# Nanobody mutants against diadenosine hexaphosphate hydrolase

Target, bacterial diadenosine hexaphosphate hydrolase: MGGVERVLAASAVITDDAGRVLLVLRGEEPEKGCWSVPGGSAEPGETPAQTARREAWEETGLHVEIGQELWTVDVPTGDGRVFEIHDFAATVTAGNLTPGDDADDARWFTPDELTQVPLTTSLLDYLALAGIVPAR

Starting nanobody, numbered sequentially: EVQLVESGGGLVQPGGSLTLSCAASGSISGKYIVAWYRQAPGKKRELVAEISRSGSTKYMDSVKGRFTISRDNAKNSVYLQMNSLRAEDTAVYYCAAFRLKGFLVPSLHWGQGTLVTVSS

Modelled complex:
Amino acid sequence: MGGVERVLAASAVITDDAGRVLLVLRGEEPEKGCWSVPGGSAEPGETPAQTARREAWEETGLHVEIGQELWTVDVPTGDGRVFEIHDFAATVTAGNLTPGDDADDARWFTPDELTQVPLTTSLLDYLALAGIVPAR
Amino acid sequence: EVQLVESGGGLVQPGGSLTLSCAASGSISGKYIVAWYRQAPGKKRELVAEISRSGSTKYMDSVKGRFTISRDNAKNSVYLQMNSLRAEDTAVYYCAAFRLKGFLVPSLHWGQGTLVTVSS
Repeated sequence: MGGVERVLAASAVITDDAGRVLLVLRGEEPEKGCWSVPGGSAEPGETPAQTARREAWEETGLHVEIGQELWTVDVPTGDGRVFEIHDFAATVTAGNLTPGDDADDARWFTPDELTQVPLTTSLLDYLALAGIVPAR
Repeated sequence: EVQLVESGGGLVQPGGSLTLSCAASGSISGKYIVAWYRQAPGKKRELVAEISRSGSTKYMDSVKGRFTISRDNAKNSVYLQMNSLRAEDTAVYYCAAFRLKGFLVPSLHWGQGTLVTVSS
């Protein structure tokens, strides 16, 4: 296999009209016990938006409408490939909040609450850059 | 935590067959992409075969038509069926499980490896 292969991935940054953000609690290392956005790798044939919608459903039980793309970031897979990660704004259209099998919990947070819980590395900075929490 | 244990390696004649197994102690069904890698002495580790969460497969060119990767979600296991083995297939074979989960957080687990020797 030649060249650096890219693996598409996506996350959903789910917010509500009250300005809260929906996060899921990581149950596995790395960063076990930190809150993060729902997301994961694309299935064959999925667009990043479709991936974000599916991952939101799998991890939270919620159906979401995918909005604007907030950022794209490359992260090494660890096996010599690169995750190309697309993150989208999203809002809930239906469903009942139920943490998925591989999330320990799922909760809505206000911006103030986000400064008081452990978040995965850099998440708060990206939320601030996207205008979801106050800039610091 | 996911732990992976490979088995099924051994000594085989050219043209022979082996089945490698990768058993997971943590749940990998529907969550992880699983791949077989191999590393021969003095060579770089190379991706041999991969199976997606949904069951789609891909293979390195030199093993297409000879090797088949499969997964059994009920047994939380992944297999590599190796047919028509050649001397150049001699290597330590590793099972790896990887995914992206959460904000920019990749996860990668490796097994200990199982030796396959193809020798006349």

All structures and binding changes were computed predictions, not laboratory measurements.

## 1. Tyr59→Leu

Relative to the starting nanobody, the first template, Tyr59→Leu left the predicted association about the same, and was not kept. Neither residue at this CDR2 position touched the target steadily, which probably explains the tolerance, although binder Tyr32 lost its hydrogen bond to target Glu28.

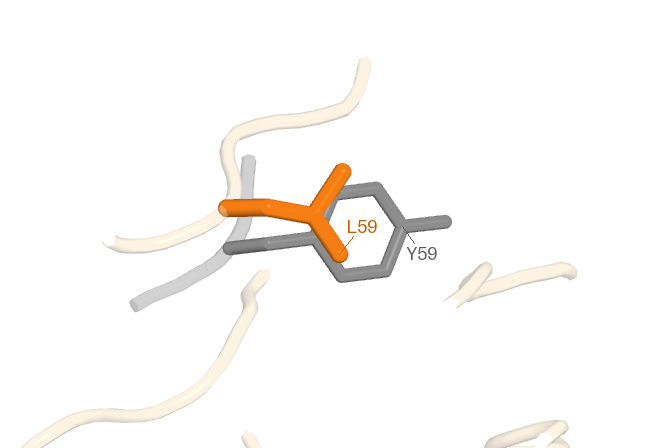
Tyr59→Leu, with the old side chain gray and the new one orange; target residues, blue in other close-ups, are too distant to appear. The close-ups each come from a single predicted structure, whose polar contacts are dashed; a bond that most other predictions lack is treated as absent in the text.

## 2. Glu50→Arg

Swapping in Glu50→Arg produced a far weaker predicted binder, which was discarded. Glu50 in CDR2 had formed a salt bridge with Arg81 in a target loop. The mutant could not be placed reliably, but reversing the charge plausibly turned attraction into repulsion.

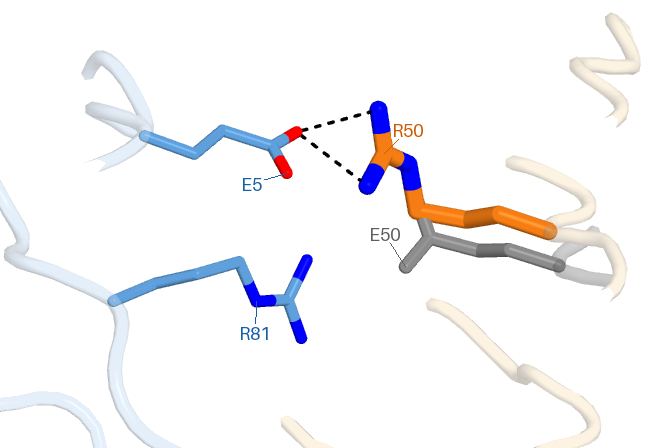
Glu50→Arg with target Glu5 and Arg81.

## 3. Leu100→Phe

The Leu100→Phe mutant was expected to bind much as the template did, so leucine stayed. This CDR3 residue had rested against the target's strand residues Phe83 and Ile85, and phenylalanine also reached target Ala9 and Gly40. Binder Gly102 gained backbone hydrogen bonds while binder Ser54 and Leu104 lost contacts, so gains and losses may have cancelled.

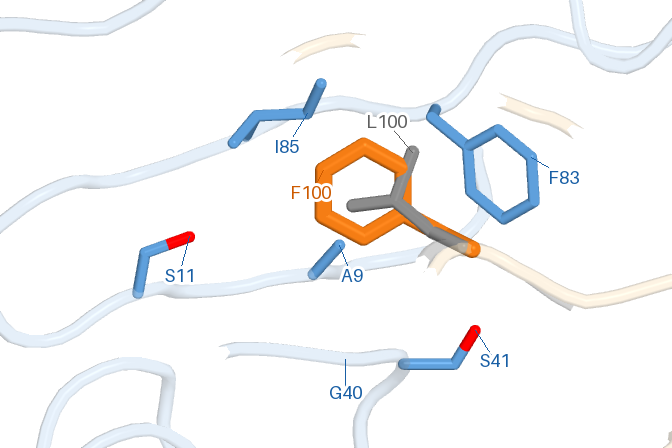
Leu100→Phe with target Ala9, Gly40, Phe83 and Ile85.

## 4. Phe98→Val/Leu100→Glu

Relative to the template, Phe98→Val/Leu100→Glu weakened the predicted association and was dropped. In CDR3, Phe98 had lain against target Arg81 and Phe83, and Leu100 against target Phe83 and Ile85. No dependable arrangement emerged for the mutant. A carboxylate would probably suit that nonpolar surface poorly, but the two effects were not separated.

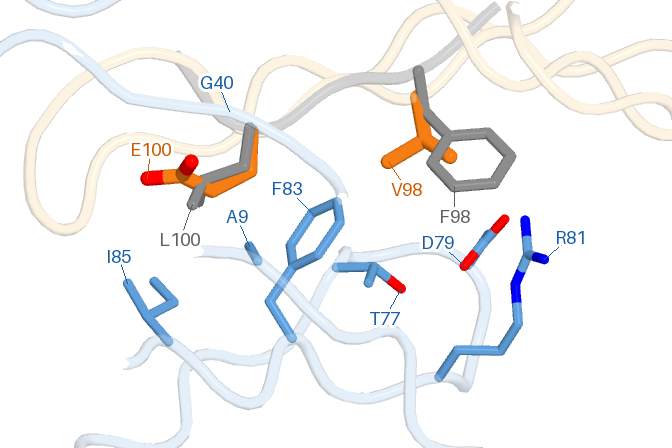
Phe98→Val/Leu100→Glu with target Arg81, Phe83 and Ile85.

## 5. Arg53→Phe/Leu108→Tyr

With Arg53→Phe/Leu108→Tyr swapped in, the nanobody ended up a weaker predicted binder, and the template stood. Arg53 in CDR2 had formed salt bridges with target Glu43, Glu55 and Glu58, while Leu108 in CDR3 touched target Gly78. The new geometry was uncertain. Losing a positive charge beside an acidic patch was a plausible cost, though the tyrosine may also have mattered.

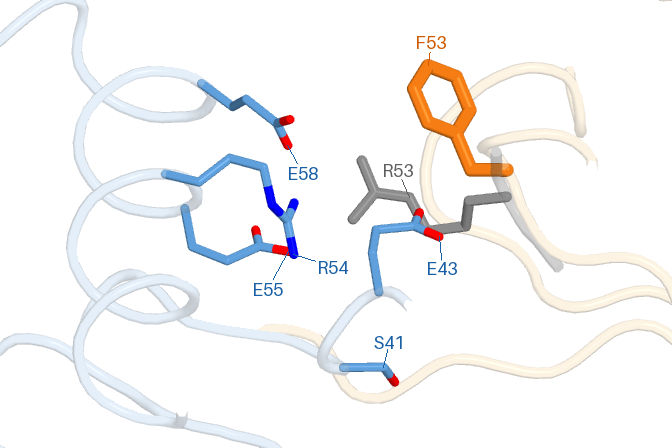
Arg53→Phe with target Glu43, Glu55 and Glu58.

## 6. Phe98→Ile

The Phe98→Ile mutant was predicted to bind more avidly and became the template. Isoleucine kept the contact with target Phe83 but left target Arg81. Binder Leu100 now reached target Gly40, and binder Gly102 made a backbone hydrogen bond with target Gly39, although binder Tyr32 lost its bond to target Glu28. The smaller, still hydrophobic side chain may have let CDR3 settle against the target strand.

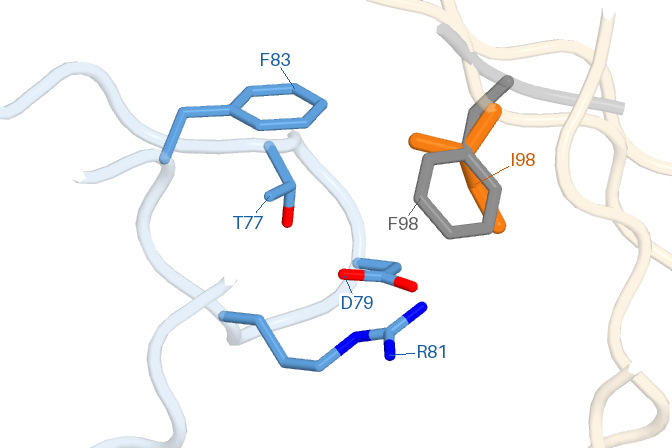
Phe98→Ile with target Thr77, Asp79, Arg81 and Phe83.

## 7. Phe103→Tyr

Compared with the new template, Phe103→Tyr weakened the modelled association and was rejected. Phe103 in CDR3 had nestled among target Val37, Trp71, Ser122, Leu123 and Tyr126. Tyrosine hydrogen-bonded to that tryptophan and traded target Ser122 for Asp87, while binder Leu104 lost touch with target Ile85. The new bond perhaps failed to repay the cost of burying a hydroxyl in a largely nonpolar pocket.

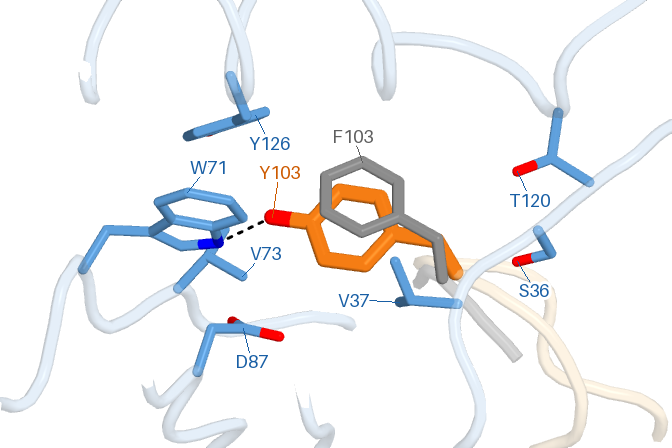
Phe103→Tyr with target Val37, Trp71, Asp87 and Tyr126.

## 8. Ser52→Ile/Arg53→Asn

Introducing Ser52→Ile/Arg53→Asn gave a weaker predicted binder, and neither CDR2 mutation was retained. Isoleucine still met target Pro44 but could not reproduce serine's hydrogen bond to target Glu43. Asparagine only grazed that glutamate and lacked arginine's salt bridges. Either loss could have mattered, as could contacts lost in CDR3; new bridges from binder Lys31 to target Glu55 and Glu59 apparently did not compensate.

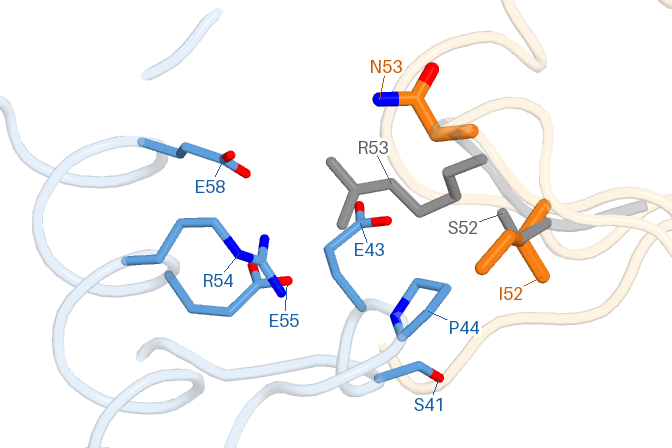
Ser52→Ile/Arg53→Asn with target Glu43, Pro44, Glu55 and Glu58.

## 9. Leu100→Ile

The Leu100→Ile mutant was expected to bind about as well as the template, which remained in place. Isoleucine preserved the contacts with target Gly40, Phe83 and Ile85 and added Ser41, while binder Leu104 parted from target Ile85. The site seemed to accept different hydrophobic shapes.

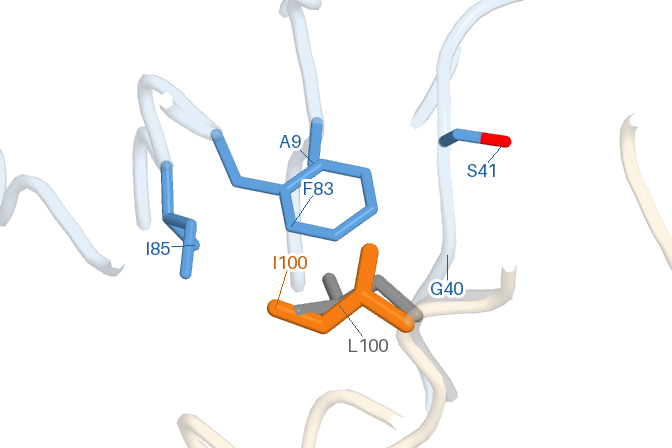
Leu100→Ile with target Gly40, Ser41, Phe83 and Ile85.

## 10. Leu100→Asp

Relative to the template, Leu100→Asp greatly weakened the computed association and was discarded. Leucine had covered target Gly40, Phe83 and Ile85, whereas the mutant had no trustworthy placement. Since phenylalanine and isoleucine were tolerated, the likely problem was a short, charged side chain facing a hydrophobic patch.

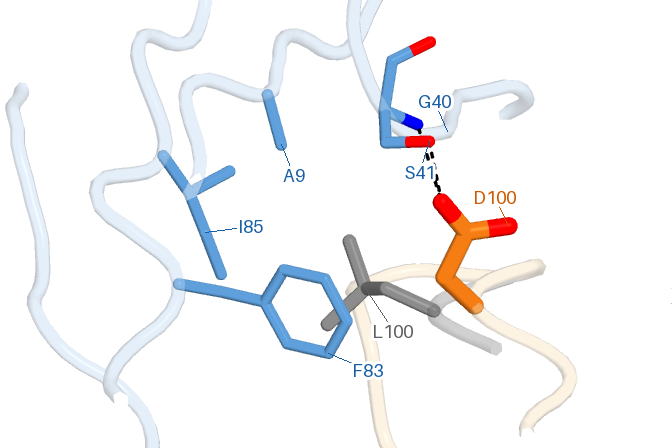
Leu100→Asp with target Gly40, Phe83 and Ile85.

## 11. Ser56→Val

Swapping in Ser56→Val yielded a stronger predicted binder, which became the template. Both side chains at this CDR2 position leaned on Pro44 in a target loop, and binder Lys101 gained a salt bridge with target Glu55. A compact nonpolar group plausibly matched the proline ring better than a hydroxyl did.

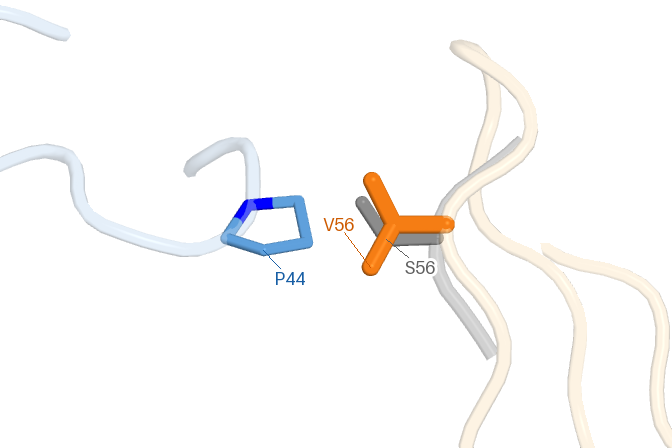
Ser56→Val with target Pro44.

## 12. Arg53→Lys/Leu108→Val

The Arg53→Lys/Leu108→Val mutant was predicted to bind more avidly, and both mutations entered the template. Lysine kept the salt bridge to target Glu55, gave up those to Glu43 and Glu58, and hydrogen-bonded to target Ser41. Valine stayed against target Gly78 but left Asp79. New hydrogen bonds also linked binder Ser52 to target Glu43 and binder Trp110 to the backbone of target Gly78. Neither mutation could be credited alone.

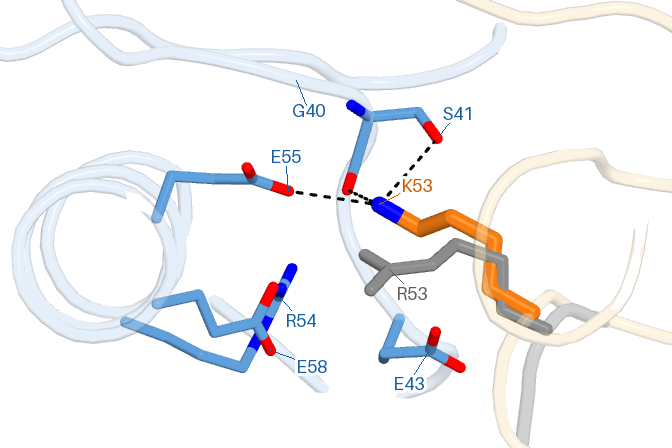
Arg53→Lys with target Ser41, Glu43, Glu55 and Glu58.

## 13. Val56→Tyr/Leu104→Ile

Against that template, Val56→Tyr/Leu104→Ile sharply weakened the predicted association and was dropped. Tyrosine still touched target Pro44. In CDR3, Leu104 had reached target Val73, Val75, Ile85 and Tyr126, of which isoleucine retained only Val75 and Ile85. Branching nearer the backbone may have spoiled the fit, though tyrosine's bulk could also have contributed.

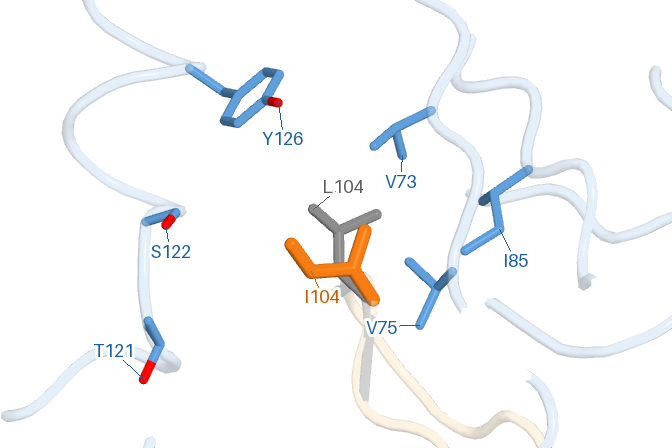
Leu104→Ile with target Val73, Val75, Ile85 and Tyr126.

## 14. Arg99→Leu

With Arg99→Leu, the nanobody ended up a far weaker predicted binder, so arginine stayed. This CDR3 residue had formed salt bridges with the target's loop residues Glu28 and Asp102, whereas leucine merely brushed target Phe83. Losing that charge pairing was the likeliest cause.

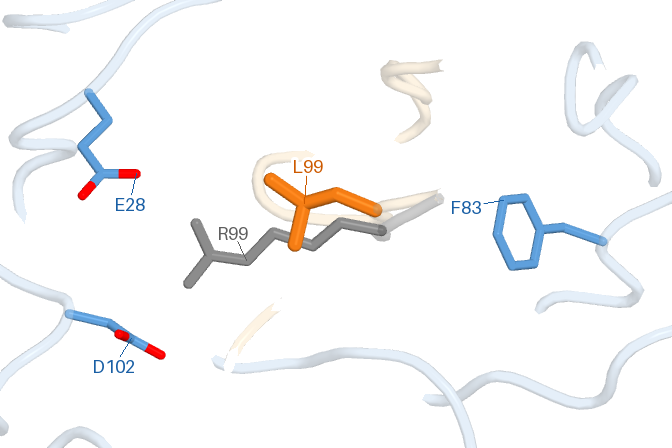
Arg99→Leu with target Glu28, Phe83 and Asp102.

## 15. Ser52→Tyr/Val108→Lys

The Ser52→Tyr/Val108→Lys mutant was expected to bind less avidly than the template and was set aside. Tyrosine lay against target Glu43 and Pro44 without serine's hydrogen bond, and binder Lys53 lost its bonds to target Ser41 while gaining a bridge to Glu58. Binder Lys108, like valine, touched target Gly78. Crowding in CDR2 was a possible cause, but the mutations were not tested separately.

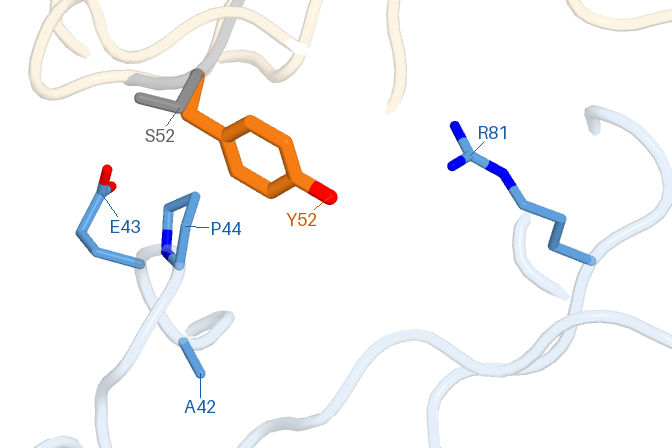
Ser52→Tyr with target Glu43 and Pro44.

## 16. Tyr32→Trp/Gly102→Phe

Relative to the template, Tyr32→Trp/Gly102→Phe weakened the modelled association and was not kept. In CDR1, tyrosine had skimmed target Glu28, and tryptophan found no steady partner. In CDR3, phenylalanine kept glycine's backbone bond to target Gly39 and added contacts including target Val24, Arg26 and Glu59. However, binder Lys31 lost its bridge to target Glu28, and binder Ile98 left target Phe83. Added bulk at either position may have displaced useful neighbors.

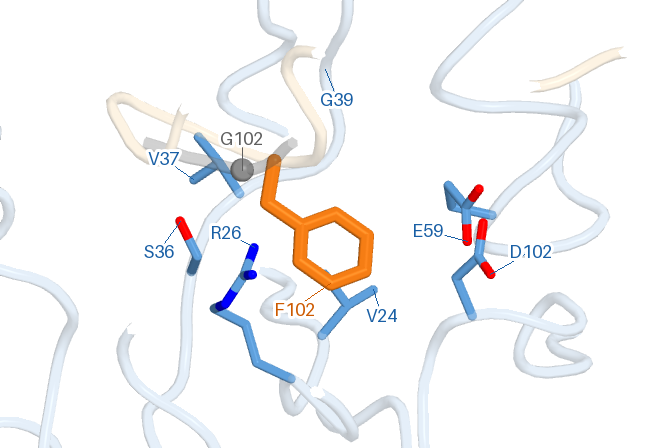
Gly102→Phe with target Val24, Arg26, Gly39 and Glu59.

## 17. Glu50→Leu/Ser52→Thr

Swapping in Glu50→Leu/Ser52→Thr made a far weaker predicted binder, which was rejected. Binder Glu50 had paired with target Arg81, and binder Ser52 had met target Glu43 and Pro44. The mutant's contacts were too uncertain to read. Removing the salt bridge would fit the Glu50→Arg result, although threonine's share remained unknown.

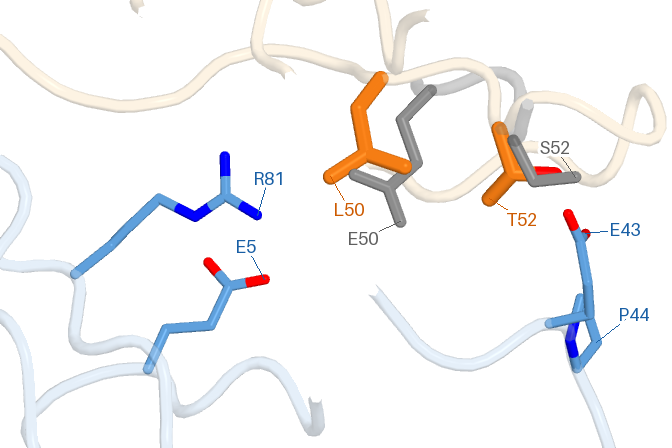
Glu50→Leu/Ser52→Thr with target Glu43, Pro44 and Arg81.

## 18. Ser54→Thr

The Ser54→Thr mutant was predicted to bind much like the template and was not adopted. In CDR2, threonine kept the side-chain hydrogen bond to target Glu43 and rested against it, but lost the backbone bond. Binder Lys101 regained its bridge to target Glu55. Preserving the hydroxyl probably made the exchange tolerable.

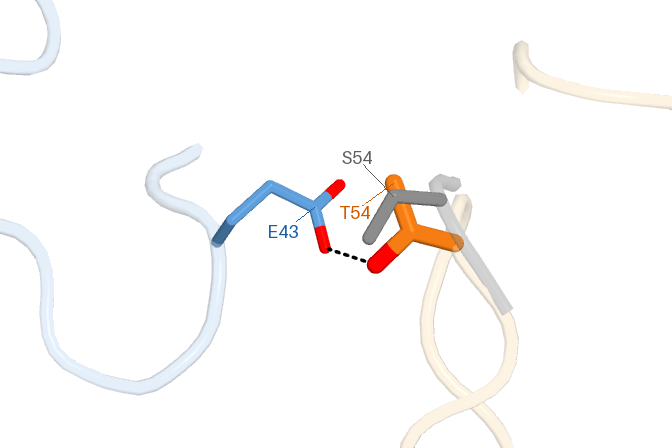
Ser54→Thr with target Glu43.

## What the predictions favored

The best design was mutant 12, carrying Arg53→Lys/Ser56→Val/Phe98→Ile/Leu108→Val, with far stronger predicted binding than the starting nanobody.

Final sequence: EVQLVESGGGLVQPGGSLTLSCAASGSISGKYIVAWYRQAPGKKRELVAEISKSGVTKYMDSVKGRFTISRDNAKNSVYLQMNSLRAEDTAVYYCAAIRLKGFLVPSVHWGQGTLVTVSS

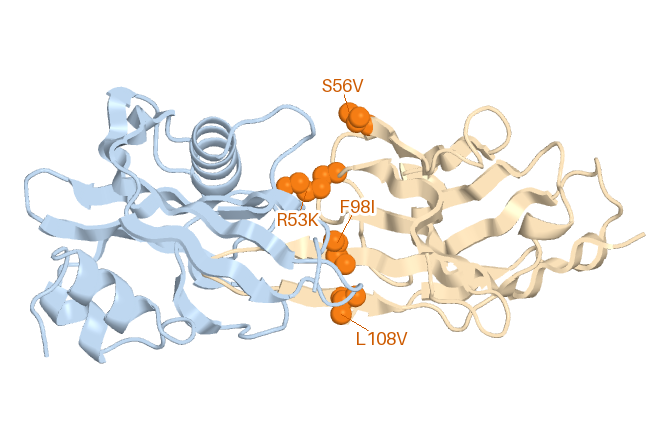
The final complex, with the target pale blue, the binder pale orange and side chains that differ from the start as orange spheres.

The predictions favored a hydrophobic CDR3 against the target's nonpolar surfaces: isoleucine over phenylalanine at binder position 98, leucine, isoleucine or phenylalanine at 100, and phenylalanine over tyrosine at 103. Support for binder Gly102, Leu104 and Val108 came only from paired mutations.

Around that core, they favored complementary charges, with binder Glu50 facing target Arg81 and binder Arg99 facing target Glu28 and Asp102. Paired mutations also suggested a positive residue at binder position 53, near target Glu55. Along the target's Glu43–Pro44 loop, compact binder residues fared well: valine at 56, serine or threonine at 54 and, less certainly, serine at 52.

The predictions argued against an acid at binder position 100, a ring hydroxyl at 103, and losing the salt bridges at 50 or 99. Larger side chains that simply touched more of the target did not ensure stronger predicted binding.